The target was a globin-sensor domain-containing protein from Bacillaceae, possibly just one domain of it. Its site was mostly helical, with a hydrophobic pocket bordered by loops and charged side chains.

Target sequence: MSNTLEQEKIGELVDRFYSKLIKDSYYSAMFAERGVDIELLKSRQRSFISRLVTDDSPADDEKNVKQVNERHPFQTTPERAGIWMRTMEETINEMEIEDSIKLNLVEKIRKLMNHLINK

Starting nanobody: QVQLQESGGGLVQAGGSLRLSCAASGNTSNIQGMGWYRQAPGKERELVASISSRGITNYADSVKGRFTISRDNAKNTVYLQMNSLKPEDTAVYYCAAYALDDNPYYGFFGIPETYWGQGTQVTVSS

A model of the two together, with the target as the first chain:
Amino acid sequence: MSNTLEQEKIGELVDRFYSKLIKDSYYSAMFAERGVDIELLKSRQRSFISRLVTDDSPADDEKNVKQVNERHPFQTTPERAGIWMRTMEETINEMEIEDSIKLNLVEKIRKLMNHLINK
Amino acid sequence: QVQLQESGGGLVQAGGSLRLSCAASGNTSNIQGMGWYRQAPGKERELVASISSRGITNYADSVKGRFTISRDNAKNTVYLQMNSLKPEDTAVYYCAAYALDDNPYYGFFGIPETYWGQGTQVTVSS
Repeated sequence: MSNTLEQEKIGELVDRFYSKLIKDSYYSAMFAERGVDIELLKSRQRSFISRLVTDDSPADDEKNVKQVNERHPFQTTPERAGIWMRTMEETINEMEIEDSIKLNLVEKIRKLMNHLINK
Repeated sequence: QVQLQESGGGLVQAGGSLRLSCAASGNTSNIQGMGWYRQAPGKERELVASISSRGITNYADSVKGRFTISRDNAKNTVYLQMNSLKPEDTAVYYCAAYALDDNPYYGFFGIPETYWGQGTQVTVSS
């Protein structure tokens, strides 16, 4: 019944996700053009997912929404966000983890993406 | 916030050279890369050159061999050395900085934000 996901599995998820994402022509070109340090992105994503799985609060609670609303608009398009989100969903679904954990994590991440896009 | 200040634009004859500078200030610790874009009248803004914090460069085909981007990390300043200038290089040149926001949601989705300078005019006369 736990939403708990082991740190080893979080690391695997993040590694698999970026391995898939860099195959997309937009993301690979953008990372190269903008000089993005992918290892830093992985580190941030590991930390964030760890917090998501240990926090029973809804992803869209007032605290999380307030943090988003205090920032300038997220610089992406629905098409690019869709590629990102589908890549994340595919990665989560491939993991050898409980289906309840997969569904909860995907739901939380999708709600956060929707808040960022519609801001 | 990151603020960008360009300098070094101006009027030059074809075949000449200019050196653009762009200094970043504000919250510079999250800057992943910096670069130069240009926009000629009636055209879309296009990448000219970019450089990562680790020194990896990227150039538009139209400027390869003529332009060189370089970076002084200690000063958070990027330079564009423009040689063998052509009238077709006439444009407003914009400095850009690509920074990851320290907000966890922005960092989670991994899309660096782009900050722009005000632009500096480069005019190449024939």

The nanobody's CDR3 reached into the pocket around target Phe48, Trp84 and Leu116, while CDR1, CDR2 and the framework met the target's rim from Glu33 to Asp37. Numbering is sequential along each chain and follows no antibody scheme. All structures and outcomes here were computed, and none was measured experimentally. The starting design served as the reference until a variant surpassed it.

## Variant 1: L100E

In CDR3, Leu100 rested against target Leu41 and Arg44. Swapping it for glutamate was strongly disfavored by the calculation, and the binder could not be placed reliably. Nonpolar packing there probably mattered more than a possible charge pair with the arginine.

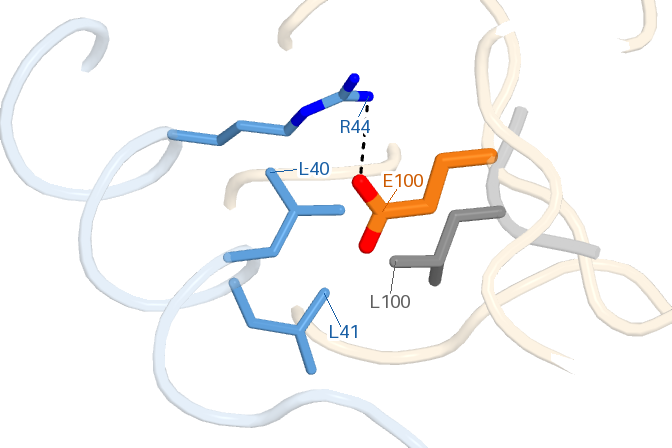
L100E beside target Leu40, Leu41 and Arg44, with the old side chain gray, the new one orange and target residues blue. Each close-up shows one of several predicted models, with close polar atoms joined by dashes; some don't hold up in repeat predictions, and the text doesn't count them.

## Variant 2: Q32R

Gln32 in CDR1 hydrogen-bonded to the backbone of target Asp37. With arginine there, the variant was far inferior by the score. No dependable pose emerged, but the longer, positive side chain may have forfeited that bond.

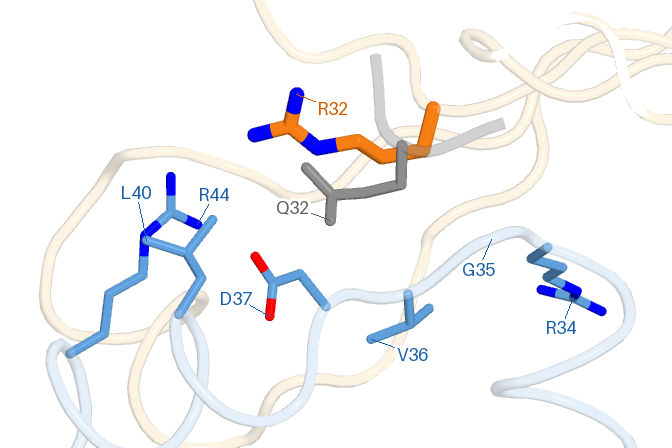
Q32R with target Arg34, Asp37 and Arg44.

## Variant 3: G33N

Binder Gly33, which only grazed target Arg34, became asparagine. The calculation heavily disfavored this swap and left the binding geometry uncertain. Possibly there was little room for a side chain.

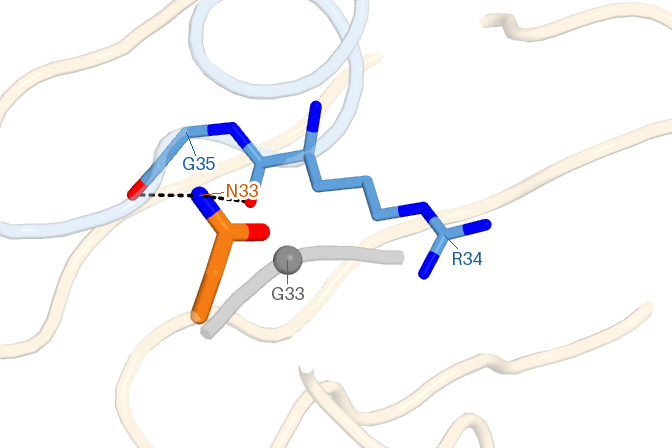
G33N next to target Arg34 and Gly35.

## Variant 4: P104D

Aspartate replaced CDR3's Pro104, which lay against target Phe48. This variant was superior by the score and became the reference. Asp104 kept that packing and added a salt bridge to target Arg51, while binder Asn103 gained a hydrogen bond to target Gln67. Pairing a charge without giving up packing likely explained the gain.

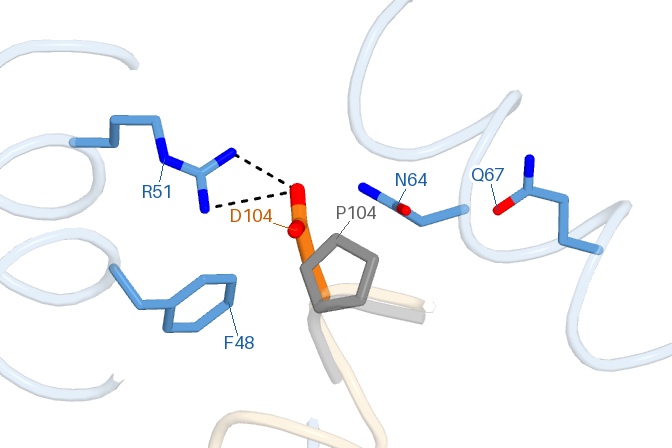
P104D among target Phe48, Arg51, Asn64 and Gln67.

## Variant 5: D101S and Y105V

Binder Asp101 formed a salt bridge with target Arg71 and a backbone hydrogen bond to target Arg44. Binder Tyr105 touched target Phe48, Asn64, Val65, Val68, Leu112 and Leu116. The calculation favored the serine and valine pair, and both joined P104D in the reference.

Ser101 kept only the backbone bond, Val105 kept only Phe48, and binder Asn103 lost its bond to target Gln67. These losses hardly explained an improvement. Binder Phe108 did newly reach target Met88, so the loop may have seated better, but neither swap could be credited alone.

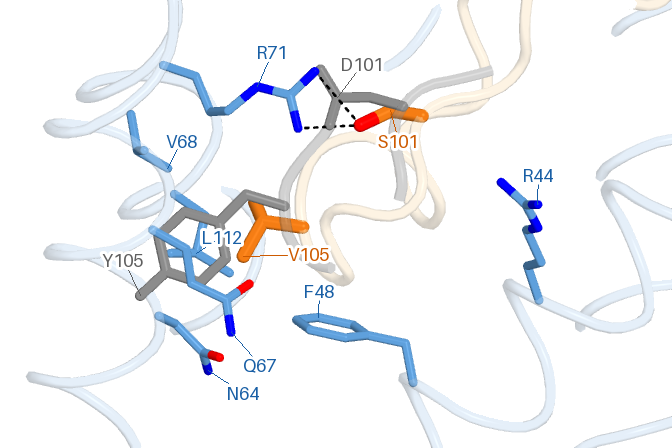
Y105V and D101S with target Arg44, Phe48, Asn64, Val68 and Arg71.

## Variant 6: Y98E

Tyr98 in CDR3 leaned on target Arg34. Glutamate in its place proved inferior by the score, despite forming a salt bridge to that arginine. Binder Gln32, Ser53 and Ile56 gained rim contacts, but Gly33 lost the backbone bond it made to target Arg34 in the reference, and framework Tyr37 and Leu47 let go of target Glu33. The rearrangement apparently cost more than the charge pair returned.

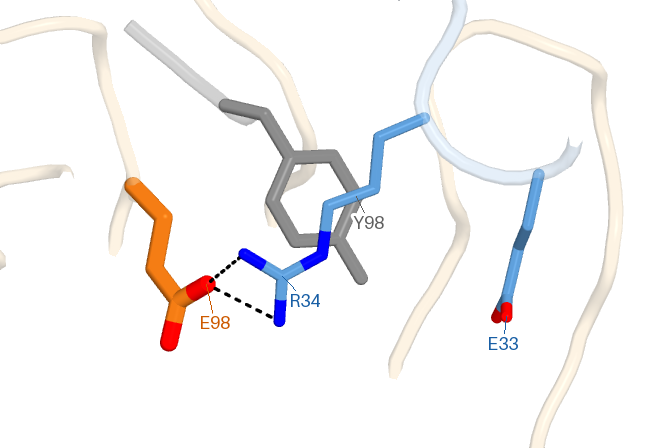
Y98E beside target Glu33 and Arg34.

## Variant 7: S101Y and Y106N

Binder Ser101 bonded through its backbone to target Arg44, while binder Tyr106 contacted target Val68, Phe74 and Leu116 and hydrogen-bonded to the His72 backbone. The double swap was disfavored by the calculation. Tyr101 kept its bond and touched target His72, but Asn106 merely brushed Val68 and Phe74, and binder Phe109 lost target Ile109. Removing the ring at 106 was a plausible cause, though it was not tested separately.

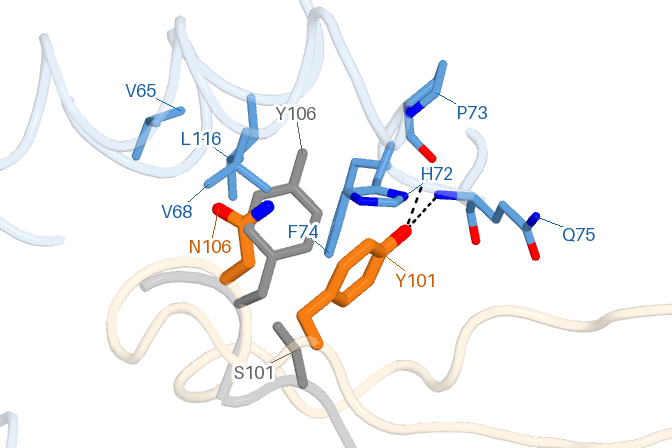
Y106N and S101Y near target Val68, His72, Phe74 and Leu116.

## Variant 8: G33L and S101Q

Leucine and glutamine replaced binder Gly33 and Ser101, whose backbones bonded to target Arg34 and Arg44, respectively. By the score the result was far inferior, and it had no trustworthy pose. Given G33N, crowding at 33 seemed the likelier problem.

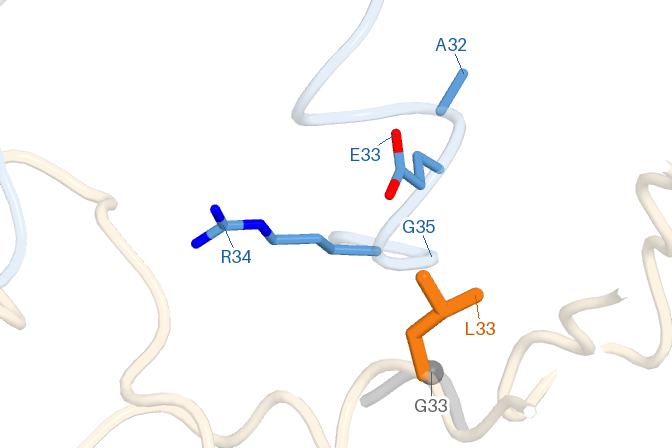
G33L laid onto the earlier design's pose, beside target Ala32 through Gly35.

## Variant 9: V105L and G110M

In CDR3, Val105 touched target Phe48, and Gly110 lightly contacted target Tyr18, Phe31 and Leu41. Enlarging both was strongly disfavored by the calculation. Leu105 added target Asp61, Val65 and Leu112, and Met110 met target Leu21 and Phe31, but framework Tyr37 lost its bond to target Glu33. The extra bulk may have disturbed the nanobody's seating.

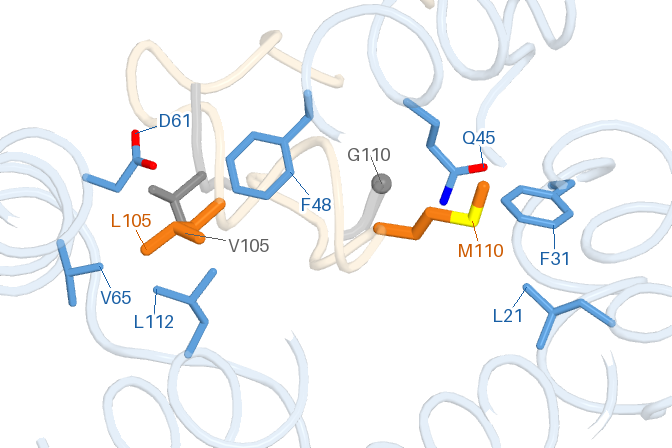
V105L and G110M with target Leu21, Phe31, Phe48, Val65 and Leu112.

## Variant 10: S101Q and G110W

Binder Ser101, bonded to target Arg44, became glutamine, and Gly110, near target Phe31, became tryptophan. This combination came out far inferior by the score. Gln101 preserved the backbone bond and Trp110 pressed against target Met30, Phe31 and Leu41, yet binder Gly33 lost its bond to target Arg34. Again, bulk at 110 seemed to come at the rim's expense.

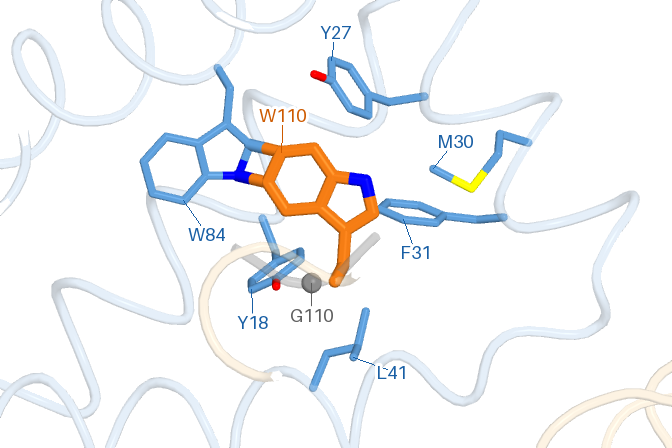
G110W among target Tyr18, Met30, Phe31 and Leu41.

## Variant 11: Y98D and F108W

Binder Tyr98 lay on target Arg34. Binder Phe108 sat among target Gln45, Phe48, Ile49, Trp84, Met88 and Ile109, its backbone bonded to Gln45. The calculation strongly disfavored swapping them for aspartate and tryptophan. Without a credible pose, contacts could not show which swap was responsible.

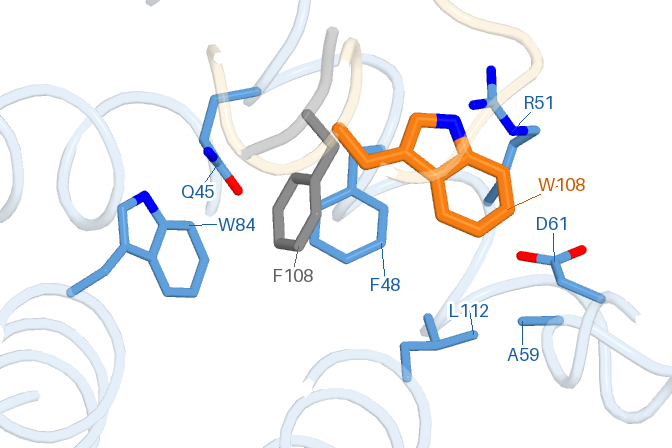
F108W with target Gln45, Phe48, Trp84 and Leu112.

## Variant 12: Y106F and T114Y

Besides its ring packing, binder Tyr106 bonded to the backbone of target His72, while binder Thr114 scarcely reached target Arg34 and Gln75. With phenylalanine and tyrosine there, the variant was far inferior by the score. Phe106 lost that bond and target Phe74, meeting Val65 and Asn69 instead. Tyr114 hydrogen-bonded to target Arg34, but binder Gly33 and Tyr37 lost their rim bonds. Either the missing hydroxyl or crowding at the rim could have been to blame.

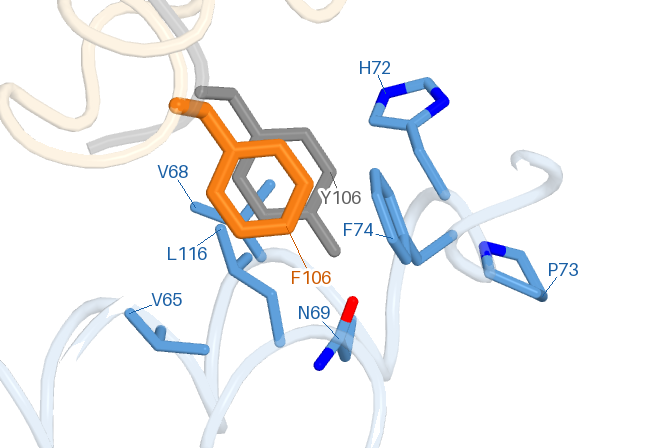
Y106F near target Val65, Val68, Asn69, His72 and Phe74.

## Variant 13: G33N

Asparagine was tried again, now in a reference where binder Gly33 bonded backbone to backbone with target Arg34. It was heavily disfavored by the calculation. Asn33 touched the arginine but lacked the bond, suggesting that a side chain held the backbones apart.

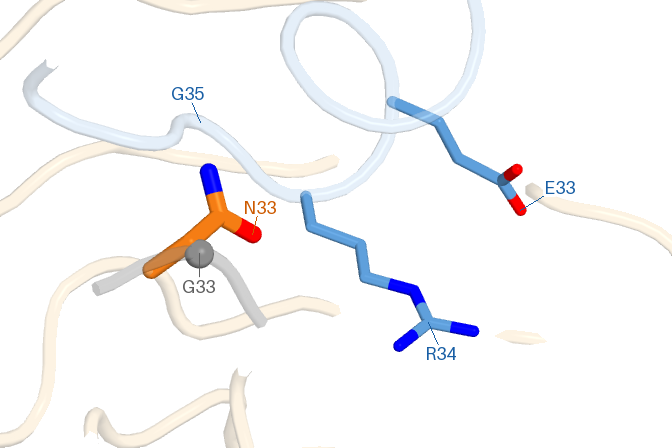
G33N beside target Glu33, Arg34 and Gly35.

## Variant 14: F108W

This time only binder Phe108, lodged in the target's hydrophobic pocket, was swapped. Tryptophan was far inferior by the score. It retained target Phe48, Trp84 and Ile109 but lost Gln45, Ile49 and Met88, while binder Phe109 lost target Ile109 and Leu112. The larger ring probably fitted poorly and displaced its neighbor.

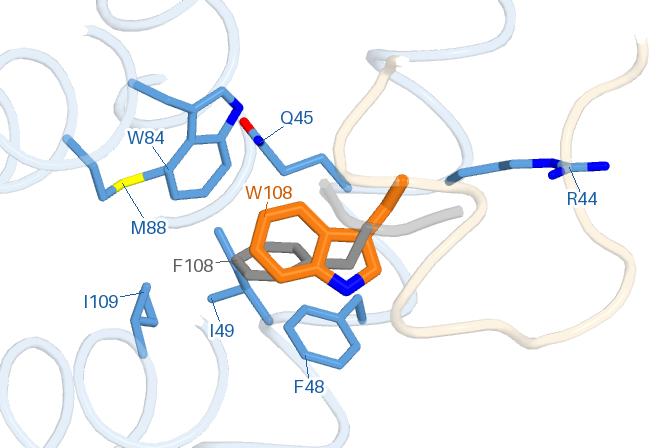
F108W among target Gln45, Phe48, Ile49, Trp84, Met88 and Ile109.

## Variant 15: G33E

Glutamate replaced binder Gly33, the backbone partner of target Arg34. The calculation disfavored it by a wide margin. The new side chain formed a salt bridge with that arginine, but the pose shifted. Although binder Gln32 and Asp102 gained contacts, Tyr37, Leu47 and Ser50 all parted from target Glu33. Charge pairing apparently could not replace glycine's close approach.

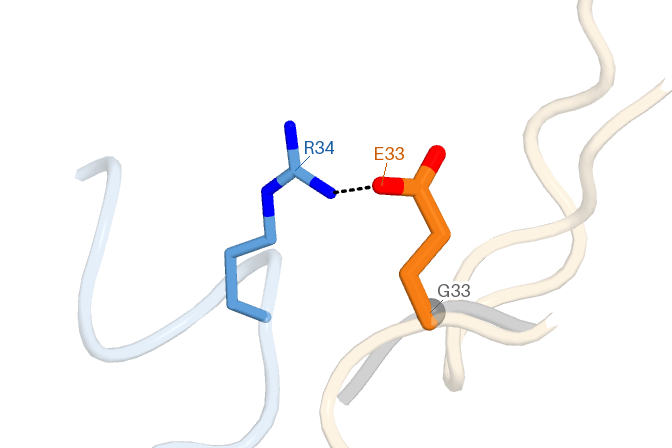
G33E and target Arg34, with the old binder laid onto the new pose.

## Variant 16: Y98H

Histidine replaced binder Tyr98, which rested on target Arg34. The variant was superior by the score and became the reference. His98 packed against the same arginine, so the contacts did not explain the gain. A smaller ring may have suited the rim without the rearrangement seen with glutamate.

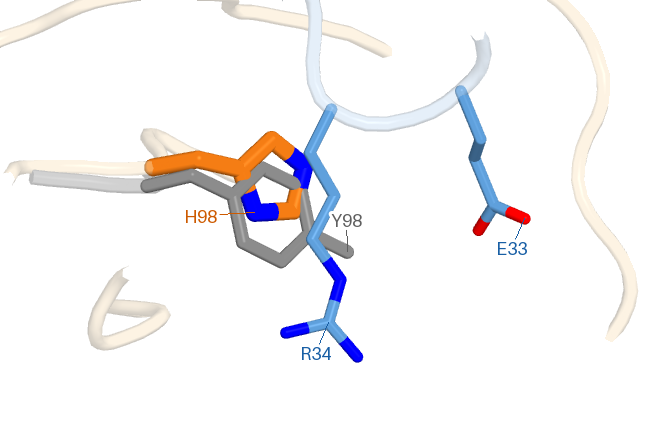
Y98H beside target Glu33 and Arg34.

## The resulting design

The best design carried Y98H, D101S, P104D and Y105V, all in CDR3. It was far superior to the start by the score, with moderate confidence in its predicted interface.

Final sequence: QVQLQESGGGLVQAGGSLRLSCAASGNTSNIQGMGWYRQAPGKERELVASISSRGITNYADSVKGRFTISRDNAKNTVYLQMNSLKPEDTAVYYCAAHALSDNDVYGFFGIPETYWGQGTQVTVSS

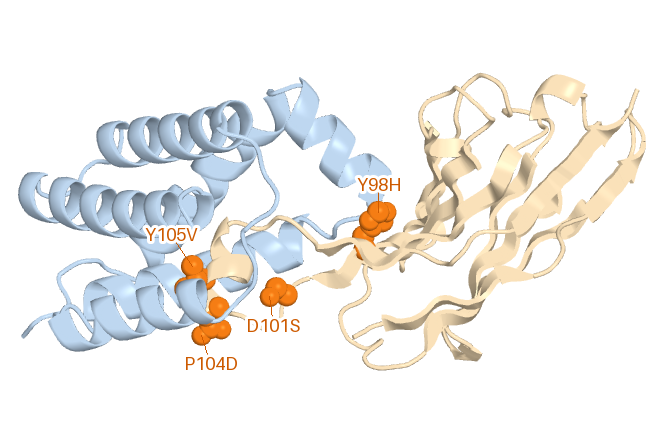
The final complex, with the target pale blue, the binder pale orange and side chains differing from the start as orange spheres.

## What the predictions favored

The predictions favored an aromatic CDR3 core: Phe108 and Phe109 in the pocket around target Trp84, and Tyr106 bonded to the backbone of target His72. Around it, they preferred nonpolar Leu100 against target Leu41, acidic Asp104 facing target Arg51, and histidine's compact ring at 98. The smaller Ser101 and Val105 were supported only as a pair.

At the rim, they favored binder Gly33 close against target Arg34, Gln32 bonded to target Asp37, and Tyr37, Leu47 and Ser50 holding target Glu33. They argued against side chains at binder position 33, tryptophan at 108, acids at 98 or 100 and, from paired swaps only, bulk at 110 or replacing Tyr106. New salt bridges or extra packing brought no predicted benefit when the rim's existing hydrogen bonds were lost.